How does an antibody grip a surface where exposed hydrocarbon lies right beside charged groups? This site on bacterial molybdopterin-guanine dinucleotide biosynthesis protein A mixes valines, phenylalanines and an isoleucine with carboxylates and arginines, so a binder must cover the greasy patches without stranding a charge.

The target: MFPRITKVRHIEKYRLELTFTNGEKAELDFRNRIVGRGGVFAPLEDVEFFKQVKVDHEIGTLVWPNEVDFCPDVLYGEATGKPLTVPEMATEGIE

The starting antibody Fv: VH: EVQLVQSGAEVKKPGSSVKVSCKASGGTFRDYPISWVRQAPGQGLEWMGGISPMYGTTNYAQKFQGRVTITADESTSTAYMELSSLRSEDTAVYYCARGLKGFYPVRPGIISWGQGTLVTVSS VL: NFMLTQPHSVSESPGKTVTISCTRSSGKIRSSFVYWYQQRPGSAPTTVIYRNDERPSGVPDRFSGSIDSSSNSASLTISGLKTEDEADYYCQSLDNSLDTWVFGGGTKLTVL

Predicted structure:
Amino acid sequence: MFPRITKVRHIEKYRLELTFTNGEKAELDFRNRIVGRGGVFAPLEDVEFFKQVKVDHEIGTLVWPNEVDFCPDVLYGEATGKPLTVPEMATEGIE
Amino acid sequence: EVQLVQSGAEVKKPGSSVKVSCKASGGTFRDYPISWVRQAPGQGLEWMGGISPMYGTTNYAQKFQGRVTITADESTSTAYMELSSLRSEDTAVYYCARGLKGFYPVRPGIISWGQGTLVTVSS
Amino acid sequence: NFMLTQPHSVSESPGKTVTISCTRSSGKIRSSFVYWYQQRPGSAPTTVIYRNDERPSGVPDRFSGSIDSSSNSASLTISGLKTEDEADYYCQSLDNSLDTWVFGGGTKLTVL
């Protein structure tokens, strides 16, 4: 399982510093994930609302006050440049 | 109001596959994860996995990894669950469920359930 | 991973109060939120409690949820029981070590 987010710090505009369970820190720019997408993302375009992001420690990812979140595996891969790897089981043995 | 309407009941032979559809109405399809939960006759609920329609990212319960494929088609507001290599113990009602707003299918909380699809696996 | 254990059945008279327990076998109950689902016979489940104690719109306030850290359990309490409350009830929590949902075994509530 990929590392999970434990801390978030707002840098500027739509940039956040993320700290992960493995101790890594990385910066990620959320502009292209938010701006112009509409719907549930519209409030996040206001930087003062965007800054209210928190870590949901149950799921180990970012959550905003309107309950929007992101997949933590995607955030880790994008923040660190590592390929996405999800847990997979071989198809050996049918239960 | 969010509604999930599933495809009809199916009877399948062991070793075959089944694909159940789940059409969502209400709310913006891409903004909510869709999970699949099954219930064998007389048994409890069992999570199979889920998808974020926005990104197509999936998470599967370990028990079903390798046999289940969950997909979503934003253009038709429809999610699909395909279970392969069917066995008699896969006989169950299969539910789709719409989660809280966001993109992480593992996040718990269900705001709407489909009506269920009975899949019977018999020889 | 962990299991969530519920009593197989509970019963109580109309107008009374019932509590359904949900005990976590390993790790702390407060490591994840607990969700509660109601399933009437022949029907799909509906959500009656999310995040330990929050009611979705349309769920009567006689449904309440609570957590007891000392017994490592969650509880669903239904006061002013009505015959329409007769259903199966499931608790659910996230196992964040496996990124999977864990459901309790279910409790059949009979309203006599």

Every structure and change in binding here is computed, with nothing measured. Antibody residues are marked heavy or light, all others belong to the target, and numbering runs sequentially along each chain. Each mutant is built on the template, the best design so far.

Problem: What happens with isoleucine in place of heavy Asp31 (CDR-H1) and phenylalanine in place of heavy Lys101 (CDR-H3)?

Solution: Computed binding goes down sharply, and no reliable pose emerges. Both original residues rest against Val40. Making them hydrophobic together does not pay, though neither mutation can be blamed individually.

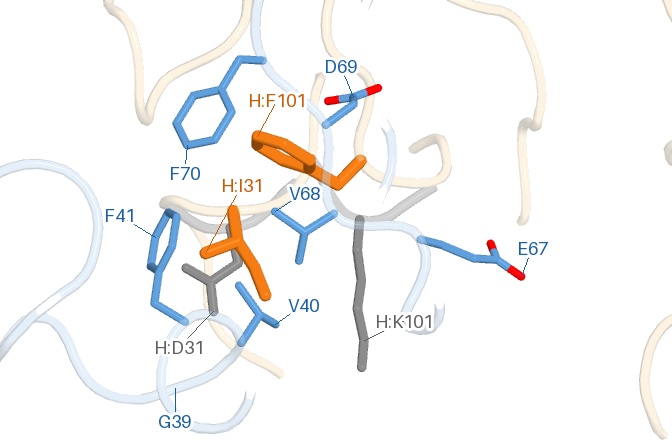
Heavy Ile31 and heavy Phe101 overlaid on the template's pose near Val40 and Glu67, with old side chains gray, new ones orange and target residues blue. These views use one predicted model apiece and draw its polar contacts as dashes; the text follows the consensus of the predictions, so the two can differ.

Problem: What about asparagine in place of light Phe33 and arginine in place of light Tyr35, both in CDR-L1?

Solution: Predicted affinity is essentially unchanged, and the template stays. Glu58 gains a hydrogen bond from the asparagine and a salt bridge from the arginine, while heavy Tyr104 loses its hydrogen bond to Arg4. That loss, or the cost of dehydrating polar groups, may offset the gains.

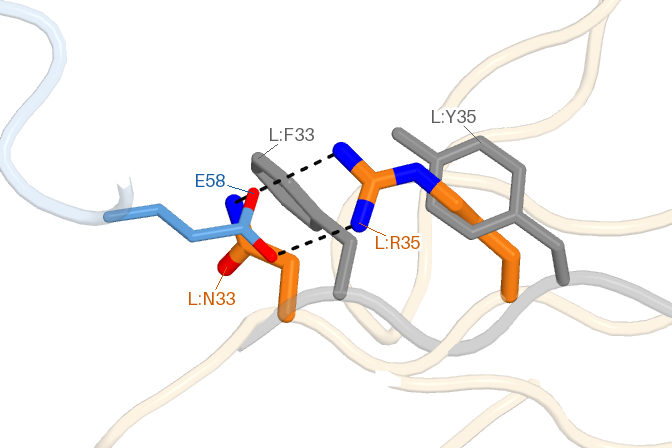
Light Asn33 and light Arg35 with Glu58.

Problem: How does the design fare with arginine in place of heavy Thr58 (CDR-H2) and leucine in place of heavy Phe103 (CDR-H3)?

Solution: The modelled interface improves, and this mutant becomes the template. Leucine gives up Val68 but retains Phe41, Phe70 and a backbone hydrogen bond to Asp69, while heavy Tyr55 now meets Arg37. Neither residue at heavy 58 holds a lasting contact. The smaller leucine may fit more easily, but its effect is not isolated.

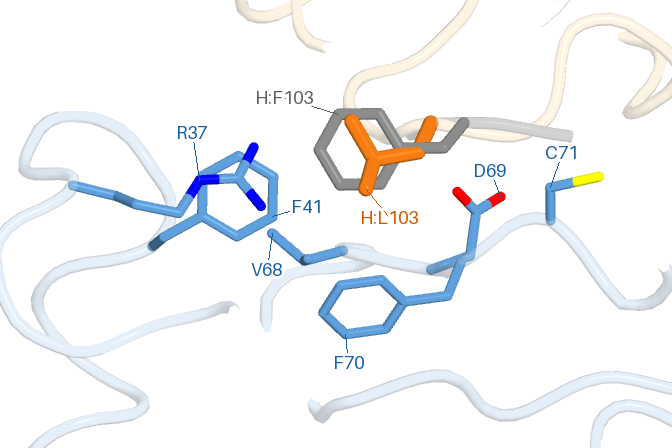
Leucine in place of heavy Phe103, among Phe41, Val68 and Phe70.

Problem: What does tryptophan do in place of light Asn96, in CDR-L3?

Solution: The mutant is predicted to bind far more weakly. The asparagine only grazes Met1 and Glu58, yet with tryptophan the complex cannot be placed confidently. Those sparse contacts do not explain the loss, though bulk is a possible cause.

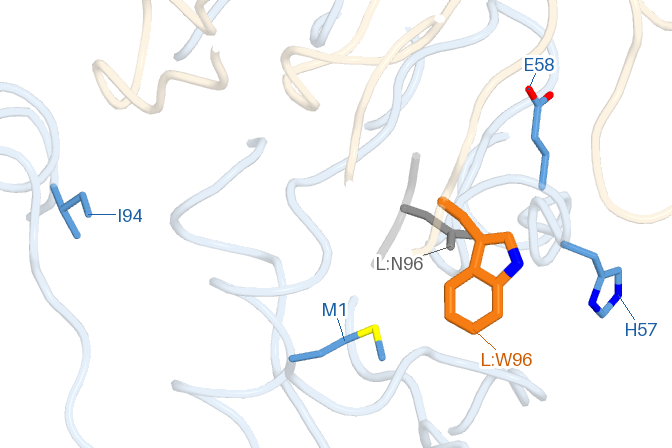
Tryptophan in place of light Asn96, near Met1 and Glu58.

Problem: And leucine in place of light Ser97, next along that loop?

Solution: Computed binding holds about level, so serine stays. Either side chain merely brushes Met1. Heavy Lys101 picks up contacts with Asn66 and Val68, without evident benefit.

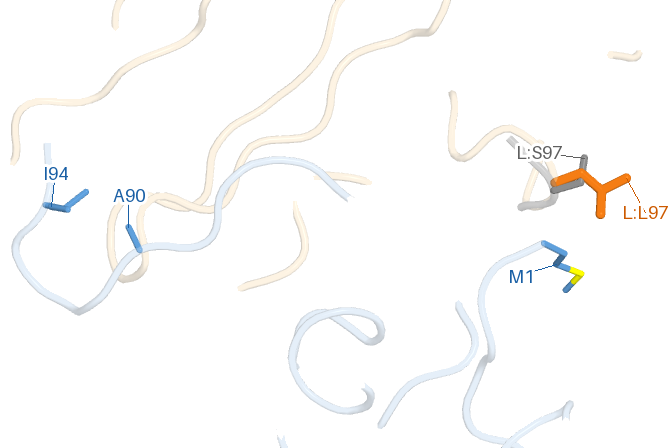
Leucine in place of light Ser97, near Met1.

Problem: What follows from arginine in place of heavy Asn59 (CDR-H2) and leucine in place of heavy Arg107 (CDR-H3)?

Solution: Predicted affinity decreases greatly, leaving no dependable pose. Heavy Asn59 has no stable partner, whereas heavy Arg107 lies against Ile59 and Val63, hydrogen-bonds to the Glu67 backbone and pairs with Asp69. Losing the arginine's polar bonds seems the likelier cause, although this pair cannot prove it.

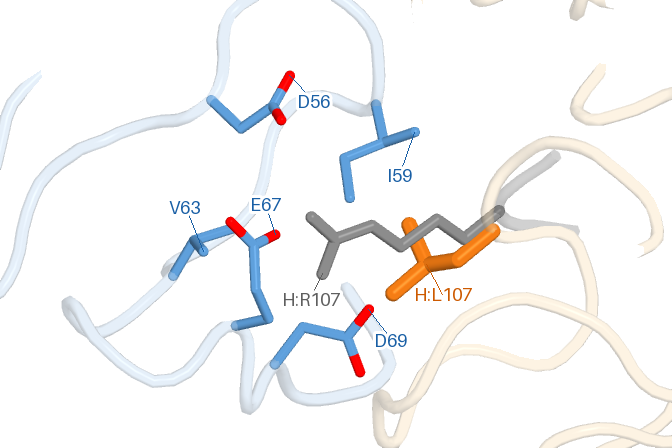
Leucine in place of heavy Arg107, overlaid on the template's pose near Glu67 and Asp69.

Problem: What is the effect of arginine in place of light Ser32, in CDR-L1?

Solution: The modelled interface deteriorates. Arginine touches Glu58 as serine does, but no salt bridge forms and the antibody shifts on the target. A nearby opposite charge does not guarantee an ion pair.

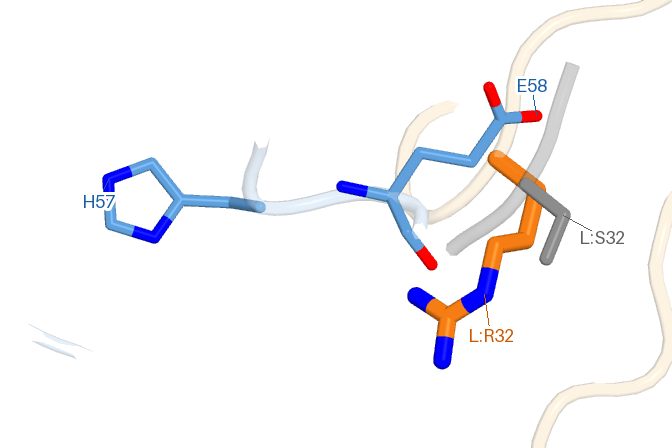
Arginine in place of light Ser32, beside His57 and Glu58.

Problem: How does lysine behave in place of heavy Asp31?

Solution: It is computed to be strongly unfavorable, with no convincing pose. The aspartate sits against Val40, where a longer side chain of opposite charge may be hard to accommodate.

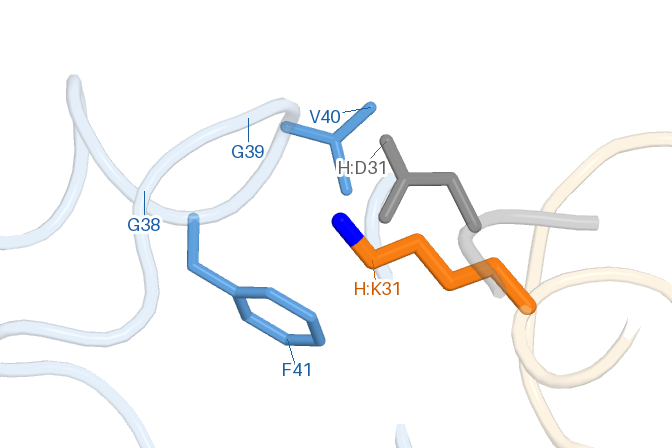
Lysine in place of heavy Asp31, near Gly39 and Val40.

Problem: What comes of proline in place of heavy Lys101?

Solution: Predicted affinity increases, and proline joins the template. It keeps the Val40 contact and adds Glu67. Heavy Leu103 gains a backbone-to-backbone hydrogen bond with Asp69, and light Tyr35 bonds to Glu58. Proline restricts backbone rotation, so it may hold CDR-H3 in a shape that suits the target's strand.

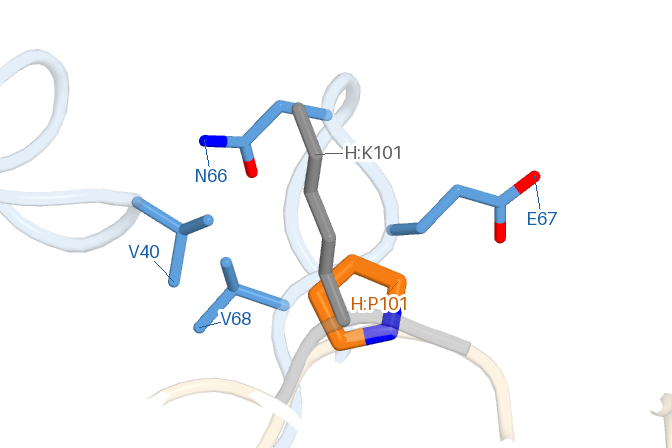
Proline in place of heavy Lys101, with Val40, Glu67 and Val68.

Problem: What does leucine in place of heavy Arg107 do on its own?

Solution: Computed binding goes down steeply, and the pose becomes uncertain. In this template the arginine forms salt bridges with both Glu67 and Asp69. Leucine could offer hydrocarbon to Ile59 and Val63 but nothing to those carboxylates, which probably explains the loss.

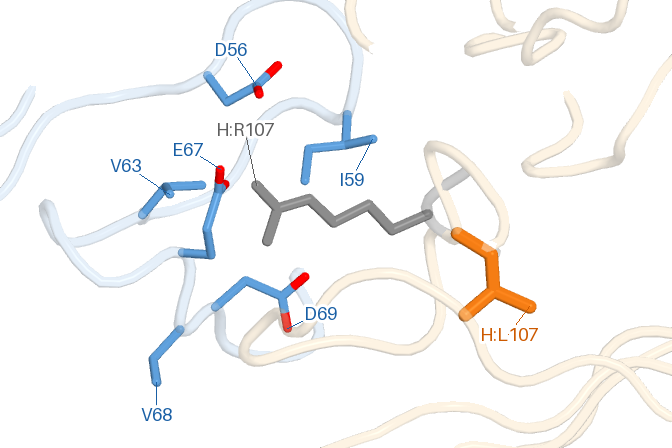
Leucine in place of heavy Arg107, overlaid on the template's pose near Val63, Glu67 and Asp69.

Problem: What about isoleucine in place of both heavy Gly56 and heavy Thr57, in CDR-H2?

Solution: This mutant is predicted to bind more tightly, and both mutations are carried forward. Where threonine scarcely reaches Cys71, heavy Ile57 nestles against Cys71 and Val74. Heavy 56 has no regular partner before or after, while CDR-H3 adds packing on Val68 and Asp69. Covering more nonpolar surface is a plausible reason, though the mutations cannot be credited separately.

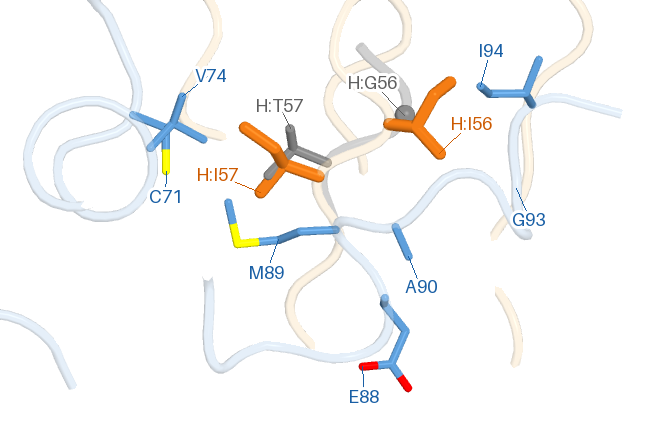
Heavy Ile56 and heavy Ile57, with Cys71, Val74 and Met89.

Problem: How does this template respond to lysine in place of heavy Asp31?

Solution: Predicted affinity again decreases sharply, without a trustworthy pose. Here the aspartate both touches Val40 and hydrogen-bonds to its backbone. Lysine's side chain cannot accept a hydrogen bond, which may add to a mismatch of length or charge.

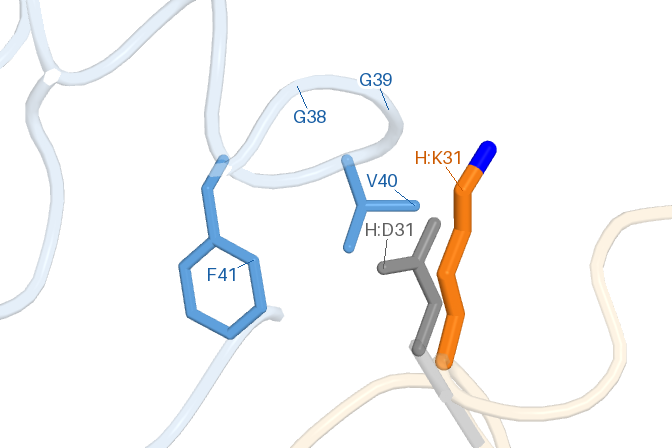
Lysine in place of heavy Asp31, beside Val40 and Phe41.

Problem: What happens with phenylalanine in place of heavy Tyr32 (CDR-H1) and lysine in place of heavy Arg107?

Solution: Computed binding goes down. Lysine preserves the contacts with Ile59, Asp69 and the Glu67 backbone, but loses Val63 and the Glu67 salt bridge. Heavy 32 loses its faint touch on Val40, and heavy Pro101 leaves Val68. Arginine's broad guanidinium probably spans the two acids better, though the phenylalanine may share the blame.

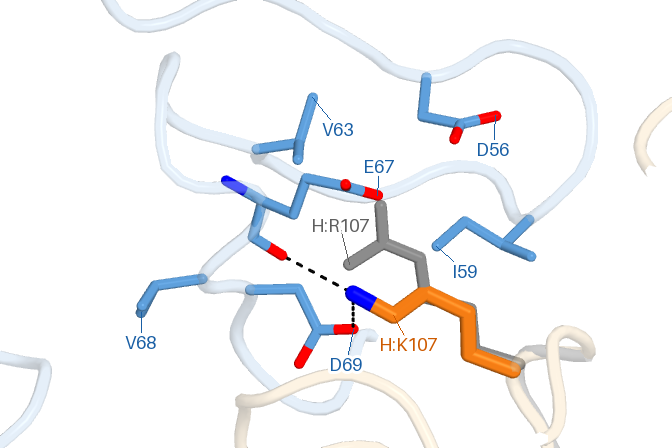
Lysine in place of heavy Arg107, among Val63, Glu67 and Asp69.

Problem: And proline in place of heavy Arg107, with threonine in place of light Ser32?

Solution: The pair is computed to be highly unfavorable, and no pose is well supported. Proline cannot reproduce the arginine's salt bridges and may distort the loop. What threonine does to serine's contact with Glu58 is unresolved.

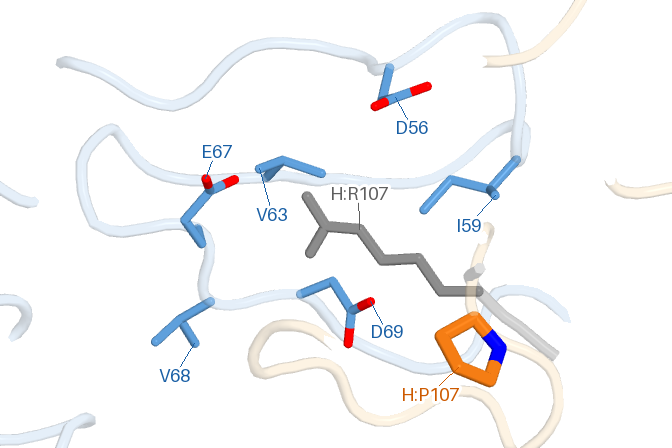
Proline in place of heavy Arg107, overlaid on the template's pose near Ile59 and Asp69.

Problem: What does glycine do in place of both heavy Ile56 and heavy Arg107?

Solution: The mutant is predicted to bind much more weakly and has no clear pose. Heavy Ile56 has no steady contact to lose, so suspicion falls mainly on removing the arginine's packing and charge pairing.

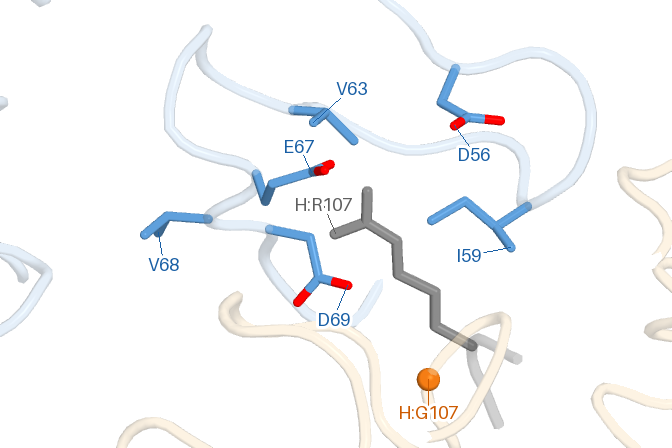
Glycine in place of heavy Arg107, overlaid on the template's pose near Glu67 and Asp69.

Problem: What results from lysine in place of heavy Leu100 and arginine in place of heavy Gly102, both in CDR-H3?

Solution: The modelled interface deteriorates badly. The leucine hardly reaches Glu67, and the glycine skims Phe41 and Asp69. Both replacements form salt bridges with Glu67, and heavy Arg107 gains one with Asp56. But the antibody moves, taking heavy Ile57 off Val74 and heavy Pro101 off Glu67 and Val68. The extra ion pairs apparently cannot repay the disturbed fit.

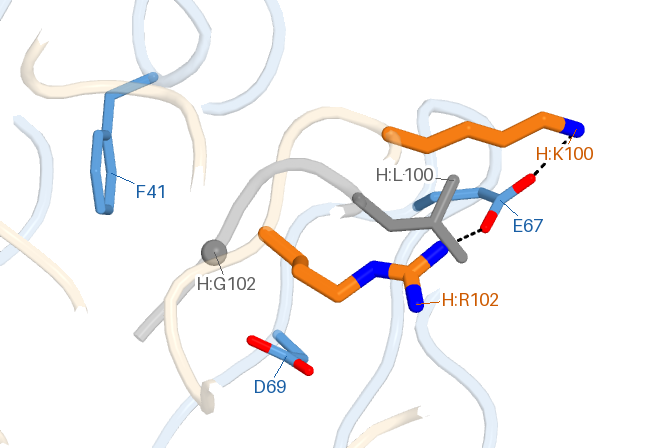
Heavy Lys100 and heavy Arg102, with Phe41, Glu67 and Asp69.

The best design overall carries Ile56, Ile57, Arg58, Pro101 and Leu103, all in the heavy chain. It is predicted to bind far more tightly than the start, through an interface modelled with moderate confidence.

Its sequence: VH: EVQLVQSGAEVKKPGSSVKVSCKASGGTFRDYPISWVRQAPGQGLEWMGGISPMYIIRNYAQKFQGRVTITADESTSTAYMELSSLRSEDTAVYYCARGLPGLYPVRPGIISWGQGTLVTVSS VL: NFMLTQPHSVSESPGKTVTISCTRSSGKIRSSFVYWYQQRPGSAPTTVIYRNDERPSGVPDRFSGSIDSSSNSASLTISGLKTEDEADYYCQSLDNSLDTWVFGGGTKLTVL

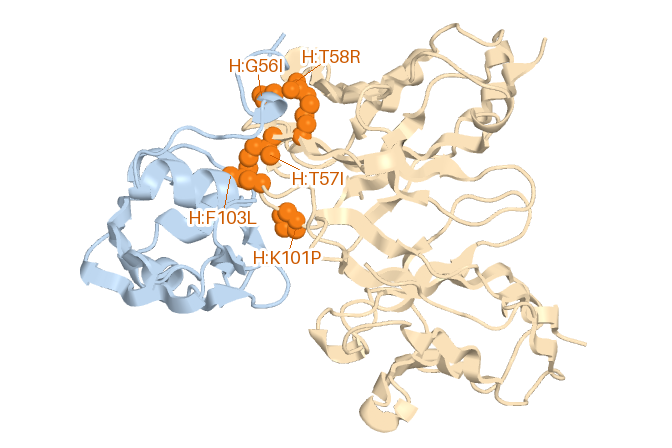
The final complex, with the target pale blue, the antibody pale orange and the mutated side chains as orange spheres.

What, then, does this target want? The predictions favor arginine at heavy 107, lying along Ile59 and Val63 and pairing with Glu67 and Asp69, and aspartate at heavy 31 against Val40. They favor proline at heavy 101 and, on the evidence of paired mutations, aliphatic side chains at heavy 103 against Phe41 and Phe70 and at heavy 57 against Cys71 and Val74. Heavy Tyr104 across Ile59, Cys71 and Pro72, light Arg51 at Glu67 and light Asp99 at Arg4 also carry the modelled interface, though no mutant tests them.

The predictions argue against replacing heavy Arg107, and against lysine at heavy 31, tryptophan at light 96 or arginine at light 32. Further positive charges beside Glu58 or Glu67 bring no computed gain, and where they shift the pose, predicted affinity decreases.